# Mutating a nanobody against an IraD/Gp25-like protein

The starting design is a nanobody that sits across a helix and a neighboring strand of its target, an IraD/Gp25-like domain-containing protein from Cellvibrionaceae. All structures and outcomes here come from computation, not measurement.

Target sequence: MQGMNAETGKALNGIEHLKQSIHDILSTPVGTRVMRRSYGSRLMYLLDQPMNAYLIATIQAAVVEALDHYESRIKLNRVVVDNTADGRVDLTIEGFYVPDRRVIRLENITIRPG

Starting nanobody: QVQLQESGGGLVQPGGSLRLSCAASGSIFSFIGMGWYRQTPGNQRELVATIFMDGGITYADSLKGRFTISRENAENTVYLQMNSLKPEDTAIYYCKYAGSSSRTTLIVYWGQGTQVTVSS

Predicted structure:
């Protein structure tokens, strides 16, 4: 199924749609969707805190929690926190992409406030 | 490197209960989270319940409070108490372990699954 890029209106292919969905899930604070109050992640609530090993582990947990709940097209194998700066988190996500039955690696997933 | 052993599955009548357990062993990475997922033939795997290092617990939106996840403090073992079971709960239930292999990297491990069958 092809999705639509909300900003440009252009059709997205399968992997691009998956990446956009992952970005949307991780960037949506839990409790902010009127019709889906559990949708999203708690990641956005973590980004204003000082970075340390515990917060990085909590970020990793928030990513797994949200994606396992809301994005069934990927079976996660690995989550890498590539960078944490200025309230921003850069992620690499690796997993089995169910529609194509192959492992994929999604790089440069940037989550930030606003 | 991590081995997951699920147990507690089986055949049960509607309205019955089962308690699943999953023990993690081997060269265990630092605990981040554990959980239960289920899958029926021809369908995508779906979340049942997870418990994380901070004690946070998440259940699937479709659960009606019938399942309870818990974790044994001194051991890497997680339990799923399943009450008021219905035929639609029939599935293979998989355990997942998520651990920190480095400061920046989380690795996910999956068990082989245990069959739960709810039928009269």
């Amino acid at each position: 199924m092809q999705g639509m890029n909300a900003e440009t209106g252009k059709a997205l292919n399968g992997i691009e749609h998956l990446k956009q969905s992952i970005h949307d899930i991780l960037s949506t604070p839990v409790g902010t969707r009127v019709m889906r109050r559990s949708y999203g992640s708690r990641l956005m609530y973590l980004l204003d805190q000082p970075m340390n090993a515990y917060l990085i582990a909590t970020i990793q947990a928030a990513v797994v929690e949200a994606l396992d709940h809301y994005e069934s097209r990927i079976k996660l194998n690995r989550v890498v926190v590539d960078n944490t700066a200025d309230g921003r988190v850069d992620l690499t996500i690796e997993g089995f992409y169910v529609p194509d039955r192959r492992v994929i690696r999604l790089e440069n997933i940037t989550i930030r406030p606003g | 490197q991590v081995q997951l052993q699920e147990s507690g599955g089986g055949l049960v009548q509607p309205g019955g209960s089962l308690r699943l357990s999953c023990a993690a062993s081997g060269s265990i990475f630092s605990f981040i989270g554990m959980g239960w997922y289920r899958q029926t033939p021809g369908n995508q795997r779906e979340l049942v319940a997870t418990i994380f290092m901070d004690g946070g617990i998440t259940y699937a939106d479709s659960l009606k409070g019938r399942f309870t996840i818990s974790r044994e403090n001194a051991e890497n073992t997680v339990y799923l108490q399943m009450n008021s079971l219905k035929p639609e709960d029939t599935a293979i239930y998989y355990c997942k372990y998520a651990g920190s292999s480095s400061r920046t990297t989380l690795i996910v491990y999956w068990g082989q699954g245990t069959q739960v069958t709810v039928s009269s």

Numbering runs sequentially along each chain, not by an antibody scheme. The binder's CDR3 pairs with the target strand, its T104, L106 and V108 making backbone hydrogen bonds to target V81, V79 and N77. Binder I32, F52 and M53 cover the helix around target A57 and A61, while binder Y37 and K96 engage target D68.

Each mutant is made from the parent sequence, the best nanobody so far, and compared with it.

## 1. T104K/L106Y

Q: T104 bonds through its backbone to target Q60 and V81, and L106 rests against target Q60, V64 and V79. What does T104K/L106Y do?

A: It gives a far poorer predicted binder, with no reliable placement on the target. Tyrosine may be too bulky for the leucine's site, though either mutation could be responsible.

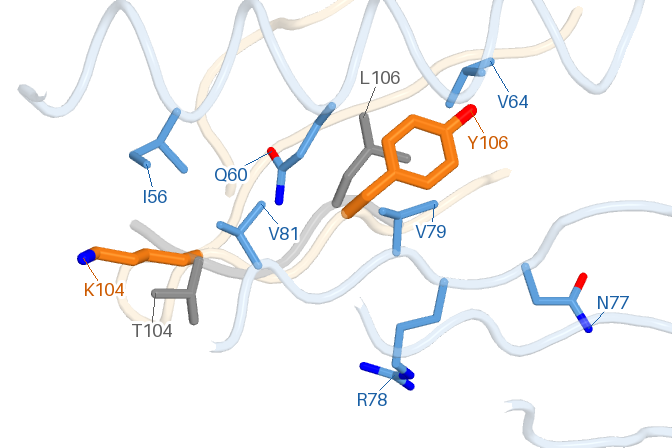
T104K/L106Y near target Q60, V64, V79 and V81, with old side chains gray, new ones orange and target residues blue. Dashes in these pictures mark polar contacts in a single prediction; some don't hold up in repeat predictions, and the text doesn't count them.

## 2. F52K

Q: F52, in CDR2, lies against target A61 and E65. How does F52K fare?

A: The calculation strongly disfavors it and finds no dependable pose. Lysine could in principle pair with target E65, but losing the ring's nonpolar cover over the helix probably matters more.

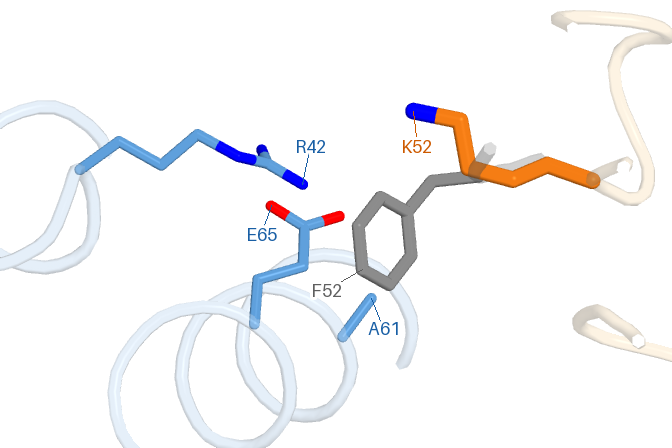
F52K beside target R42, A61 and E65.

## 3. V108P

Q: V108 touches target L76 and N77 and pairs with the latter's backbone. What follows from V108P?

A: The mutant is far inferior by the score, and its binding mode is uncertain. Proline lacks an amide hydrogen and constrains the backbone, so it likely disrupts the strand pairing.

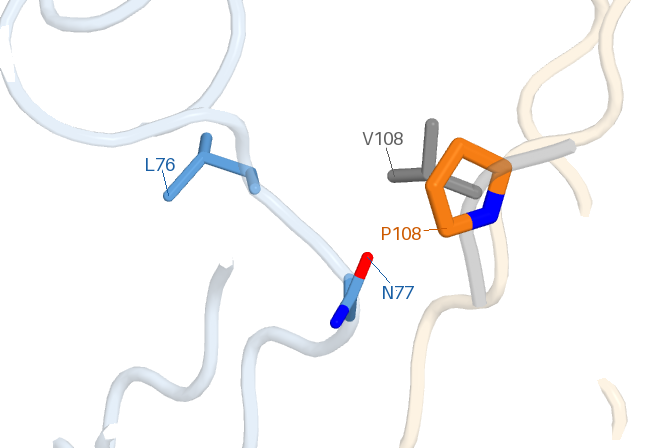
V108P beside target L76 and N77.

## 4. F52H/D54N/L106F

Q: F52 covers target A61 and E65, D54 forms a salt bridge with target R42, and L106 meets target Q60, V64 and V79. How does F52H/D54N/L106F compare?

A: It is a much poorer predicted binder and cannot be placed reliably. A more polar ring at 52, the lost charge at 54 and extra bulk at 106 could each contribute.

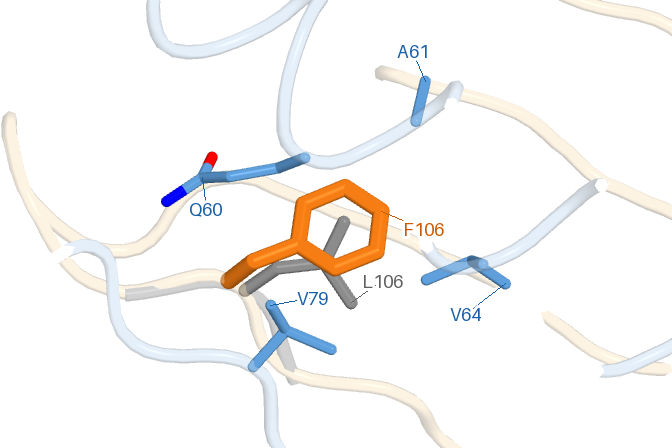
L106F among target Q60, A61, V64 and V79.

## 5. S100K/I107E

Q: In CDR3, S100 only grazes target Q60, and I107 leans on target R78. What happens with S100K/I107E?

A: The calculation favors it, and it becomes the parent sequence. K100 lies along target A57 and Q60, hydrogen-bonding to the latter, while E107 adds a salt bridge to its contact with target R78. Binder R103 also reaches target I56. Longer reach and complementary charge both plausibly help, but their shares cannot be separated.

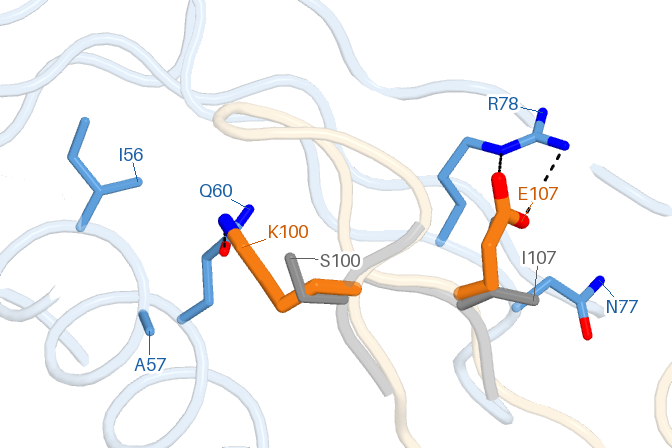
S100K/I107E with target I56, A57, Q60 and R78.

## 6. L106R

Q: L106 sits between target Q60 and V64 on the helix and V79 on the strand. What is the effect of L106R?

A: This mutant is heavily disfavored by the calculation, which yields no trustworthy pose. Putting a long, charged side chain against two valines is probably costly.

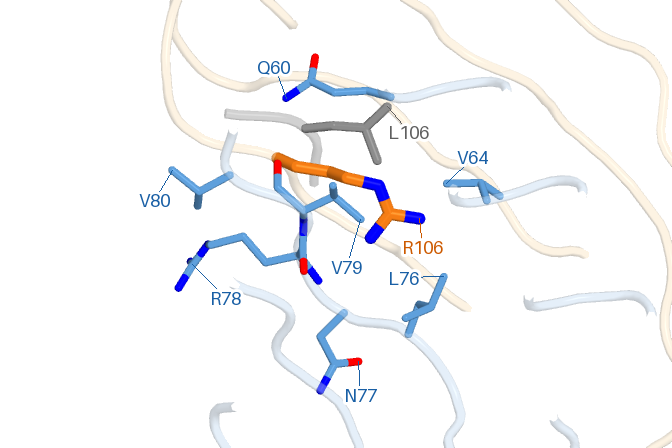
L106R laid onto the earlier design's pose, near target Q60, V64 and V79.

## 7. T58S

Q: Binder T58, in CDR2, hydrogen-bonds to target E65 and touches target H69. How does T58S fare?

A: It is a better predicted binder and is carried forward. S58 hydrogen-bonds to target H69 instead, suggesting that dropping the methyl group lets the hydroxyl reorient.

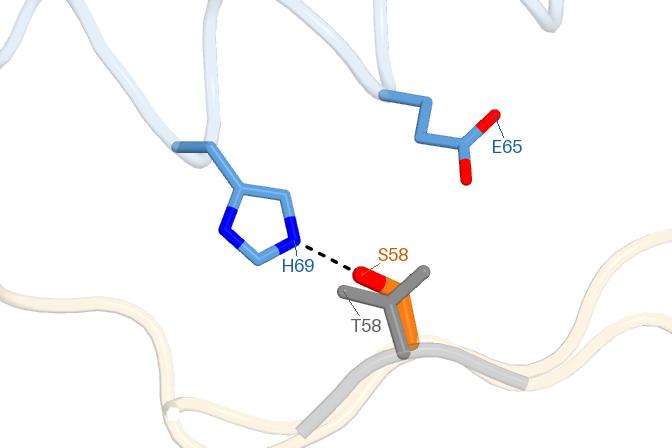
T58S with target E65 and H69.

## 8. T105Y

Q: T105, in the paired stretch of CDR3, rests on target R78. What does T105Y do?

A: The result is far inferior by the score. Y105 still touches target R78 and adds V80, so the contacts do not explain the loss.

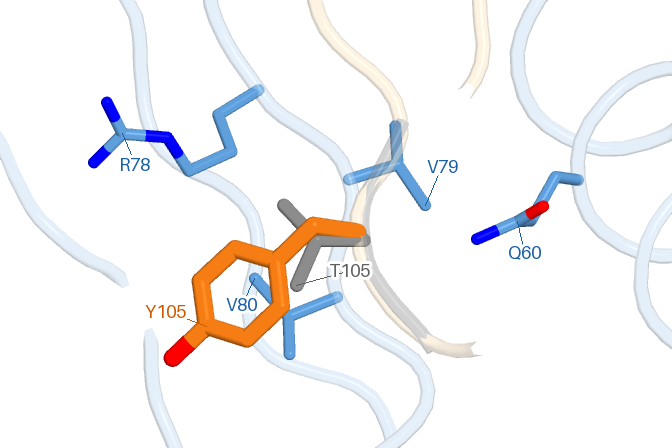
T105Y beside target R78, V79 and V80.

## 9. G56S/K100L/V108I

Q: G56 has no lasting target contact, K100 engages target A57 and Q60, and V108 meets target L76 and N77. How does G56S/K100L/V108I compare?

A: It is about level by the score, so the parent sequence stays. S56 finds no steady partner, I108 keeps valine's contacts, and L100 retains only target A57. Elsewhere, packing is gained at target V81 and lost at Y54, I56 and V64. Gains and losses may cancel.

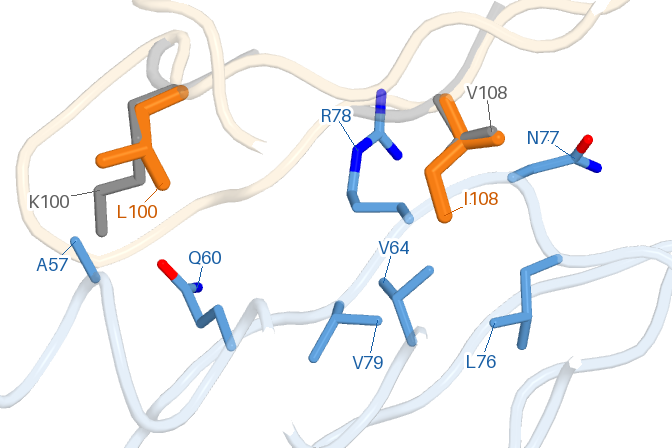
K100L/V108I with target A57, Q60, L76 and N77.

## 10. S101P/V108I

Q: S101 has no consistent target partner, while V108 lies against target L76 and N77. What follows from S101P/V108I?

A: Predicted binding is essentially unchanged, and neither mutation is kept. P101 also lacks a partner and I108 preserves the strand pairing, though binder I32 loses target A57. Proline is presumably tolerated here because it lies outside the paired stretch.

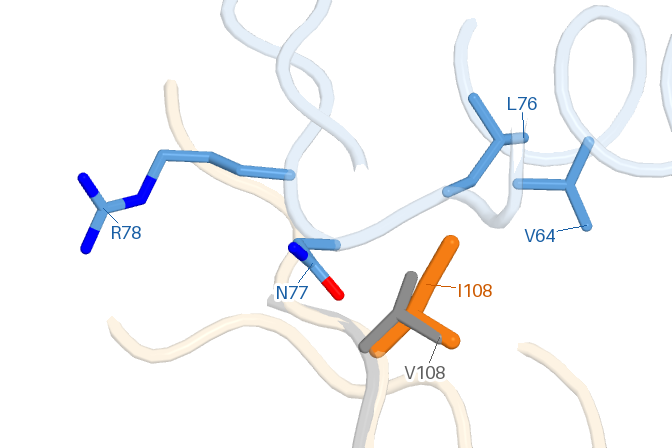
V108I near target V64, L76 and N77.

## 11. M53F/G56S/V108I

Q: M53 covers target Y54, A57 and T58, G56 has no steady partner, and V108 touches target L76 and N77. What happens with M53F/G56S/V108I?

A: Superior by the score, it becomes the parent sequence. F53 keeps methionine's contacts and adds target A61, S56 brushes target R42, and I108 maintains the pairing. Binder S58 gains target E65, while binder L106 loses target V64. A flat ring plausibly suits the helix's small alanines, but M53F is never tested alone.

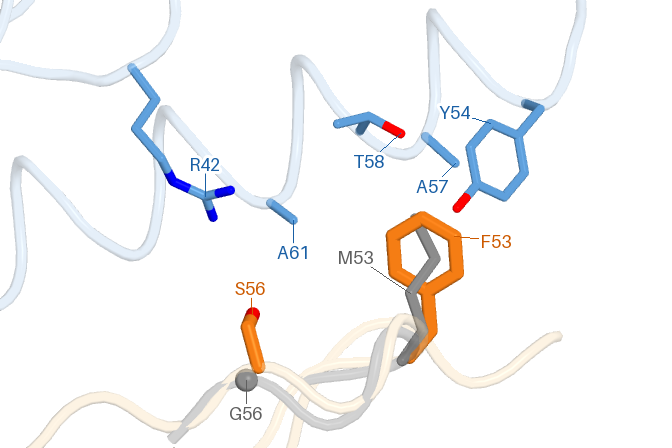
M53F/G56S with target R42, Y54, A57, T58 and A61.

## 12. F53L/S58N

Q: F53 spans target Y54, A57, T58 and A61, while S58 touches target E65 and bonds to target H69. How does F53L/S58N fare?

A: It is a poorer predicted binder. L53 makes no lasting contact, and N58 bonds to target E65 instead. Leucine may be too short to cover the helix, although the change at 58 could also matter.

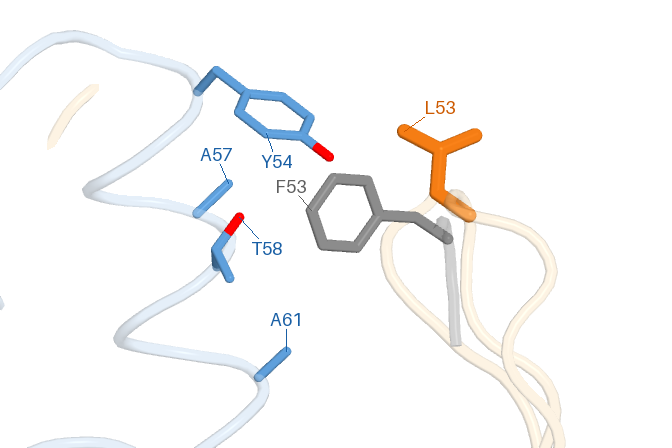
F53L with target Y54, A57, T58 and A61.

## 13. I32F/R103L

Q: I32, in CDR1, touches target A57 and A61, and R103 lies on target A53 and I56. What does I32F/R103L do?

A: The calculation has no clear preference, and the parent sequence stands. L103 keeps arginine's partners, suggesting that contact is mainly nonpolar. F32 adds target Q60, perhaps offset by binder F53 losing target T58 and binder K100 losing target A57.

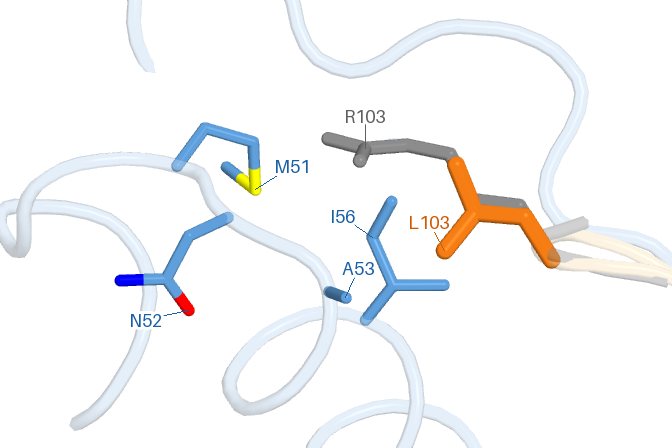
R103L beside target A53 and I56.

## 14. E107W

Q: E107 lies against target R78 and forms a salt bridge with it. What is the effect of E107W?

A: It gives a comparable predicted binder, and glutamate stays. W107 rests on target R78, binder R103 bonds to the backbone of target M51, and binder I108 gains target R78. These contacts, with a ring against the arginine, may compensate for the salt bridge.

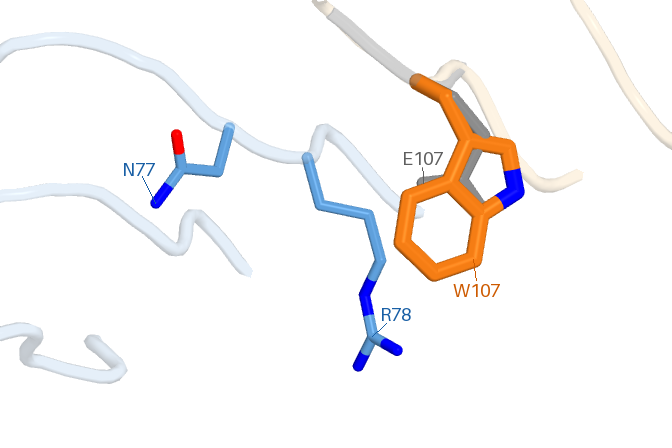
E107W beside target N77 and R78.

## 15. K100N/I108H

Q: K100 touches target A57 and bonds to target Q60, while I108 meets target L76 and N77. How does K100N/I108H compare?

A: The calculation strongly disfavors it. Both positions keep their hydrogen bonds, and H108 keeps isoleucine's neighbors. Despite some new contacts elsewhere, N100 loses target A57, binder R103 loses target A53 and I56, and binder W110 loses target K75. Shorter reach at 100 or a polar ring beside target L76 may be responsible.

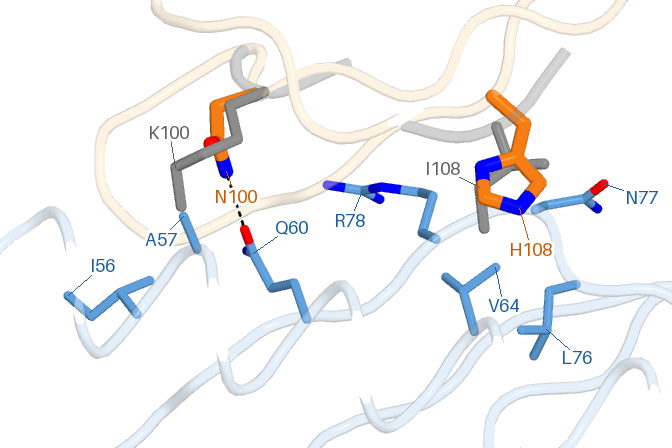
K100N/I108H with target A57, Q60, L76 and N77.

## 16. K100W

Q: K100 rests on target A57 and hydrogen-bonds to target Q60. What follows from K100W?

A: The mutant is inferior by the score. W100 keeps the hydrogen bond and touches target A53, I56, A57 and Q60, but binder R103 loses target I56. The large ring may compete with its neighbor for that surface.

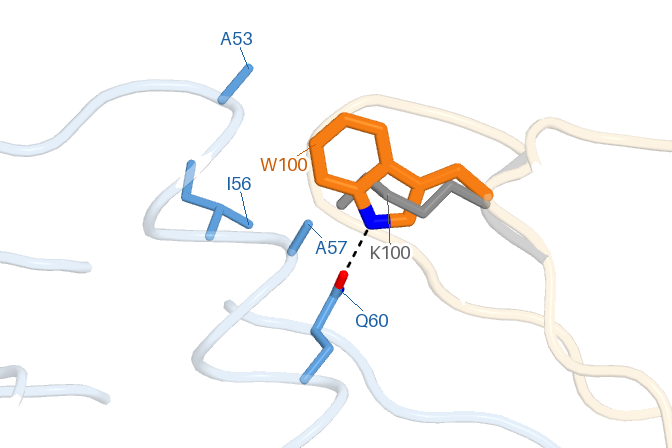
K100W among target A53, I56, A57 and Q60.

## 17. K96R/L106R/E107K

Q: K96 and E107 form salt bridges with target D68 and R78, respectively, and L106 touches target Q60 and V79. What happens with K96R/L106R/E107K?

A: It is a far poorer predicted binder, without a credible pose. L106R is already damaging alone, and K107 may add repulsion from target R78. The effect of K96R cannot be separated out.

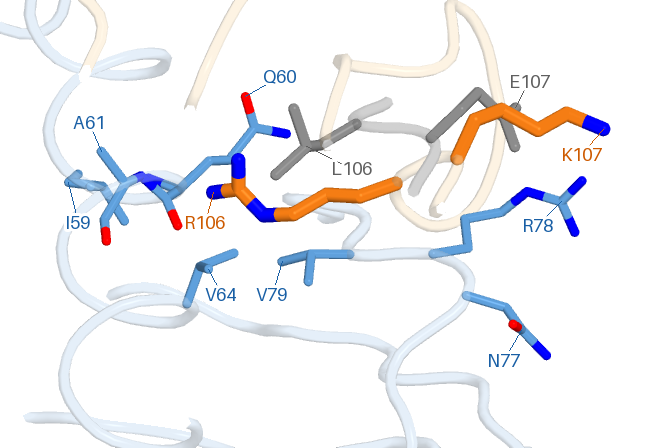
L106R/E107K laid onto the earlier design's pose, near target Q60, V64, R78 and V79.

## 18. F52L/R103K/T105N

Q: F52 covers target A61, V64 and E65, R103 meets target A53 and I56, and T105 touches target R78. How does F52L/R103K/T105N fare?

A: It is disfavored by the calculation. L52 retains only target A61, K103 only target I56, and N105 shifts to target V80. Binder L47, S58 and K100 also lose contacts. Thinner coverage of the helix is a likely cause, though no single mutation can be blamed.

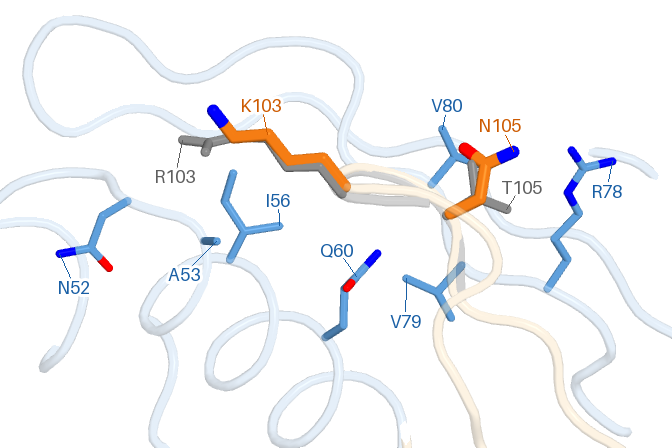
R103K/T105N with target A53, I56, R78 and V80.

## What the predictions favor

The best design overall carries M53F/G56S/T58S/S100K/I107E/V108I. It is a far better predicted binder than the start, with a confidently modelled interface.

Final sequence: QVQLQESGGGLVQPGGSLRLSCAASGSIFSFIGMGWYRQTPGNQRELVATIFFDGSISYADSLKGRFTISRENAENTVYLQMNSLKPEDTAIYYCKYAGKSSRTTLEIYWGQGTQVTVSS

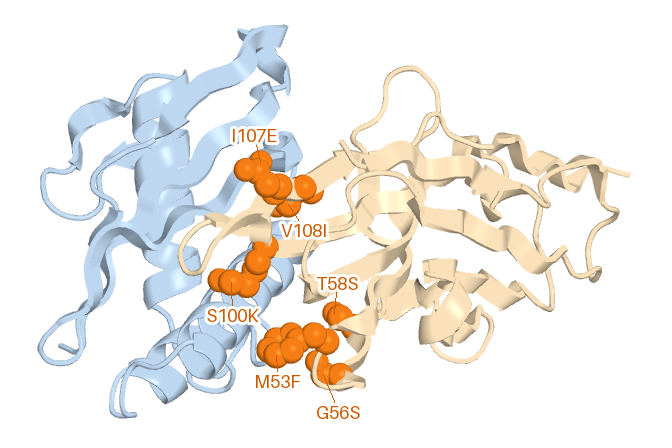
The final complex, with the target pale blue, the binder pale orange and side chains that differ from the start as orange spheres.

Along the target strand, the predictions favor intact backbone pairing from binder positions 104, 106 and 108, with leucine at 106, valine or isoleucine at 108, and threonine at 105. Target R78 accepts either glutamate or tryptophan at binder 107.

Over the helix, they favor phenylalanines at binder 52 and 53, covering the surface around target A57 and A61. Polar contacts surround this patch: binder K100 reaches target Q60, the small hydroxyl of binder S58 meets target H69, and binder Y37 and K96 hold target D68, though those two are never tested alone. Binder positions 32, 101 and 103 appear more permissive.

The predictions argue against lysine at 52, arginine at 106, proline at 108, tyrosine at 105 and tryptophan at 100. The last two touch more of the target yet are disfavored, so added contact alone does not make a better predicted binder.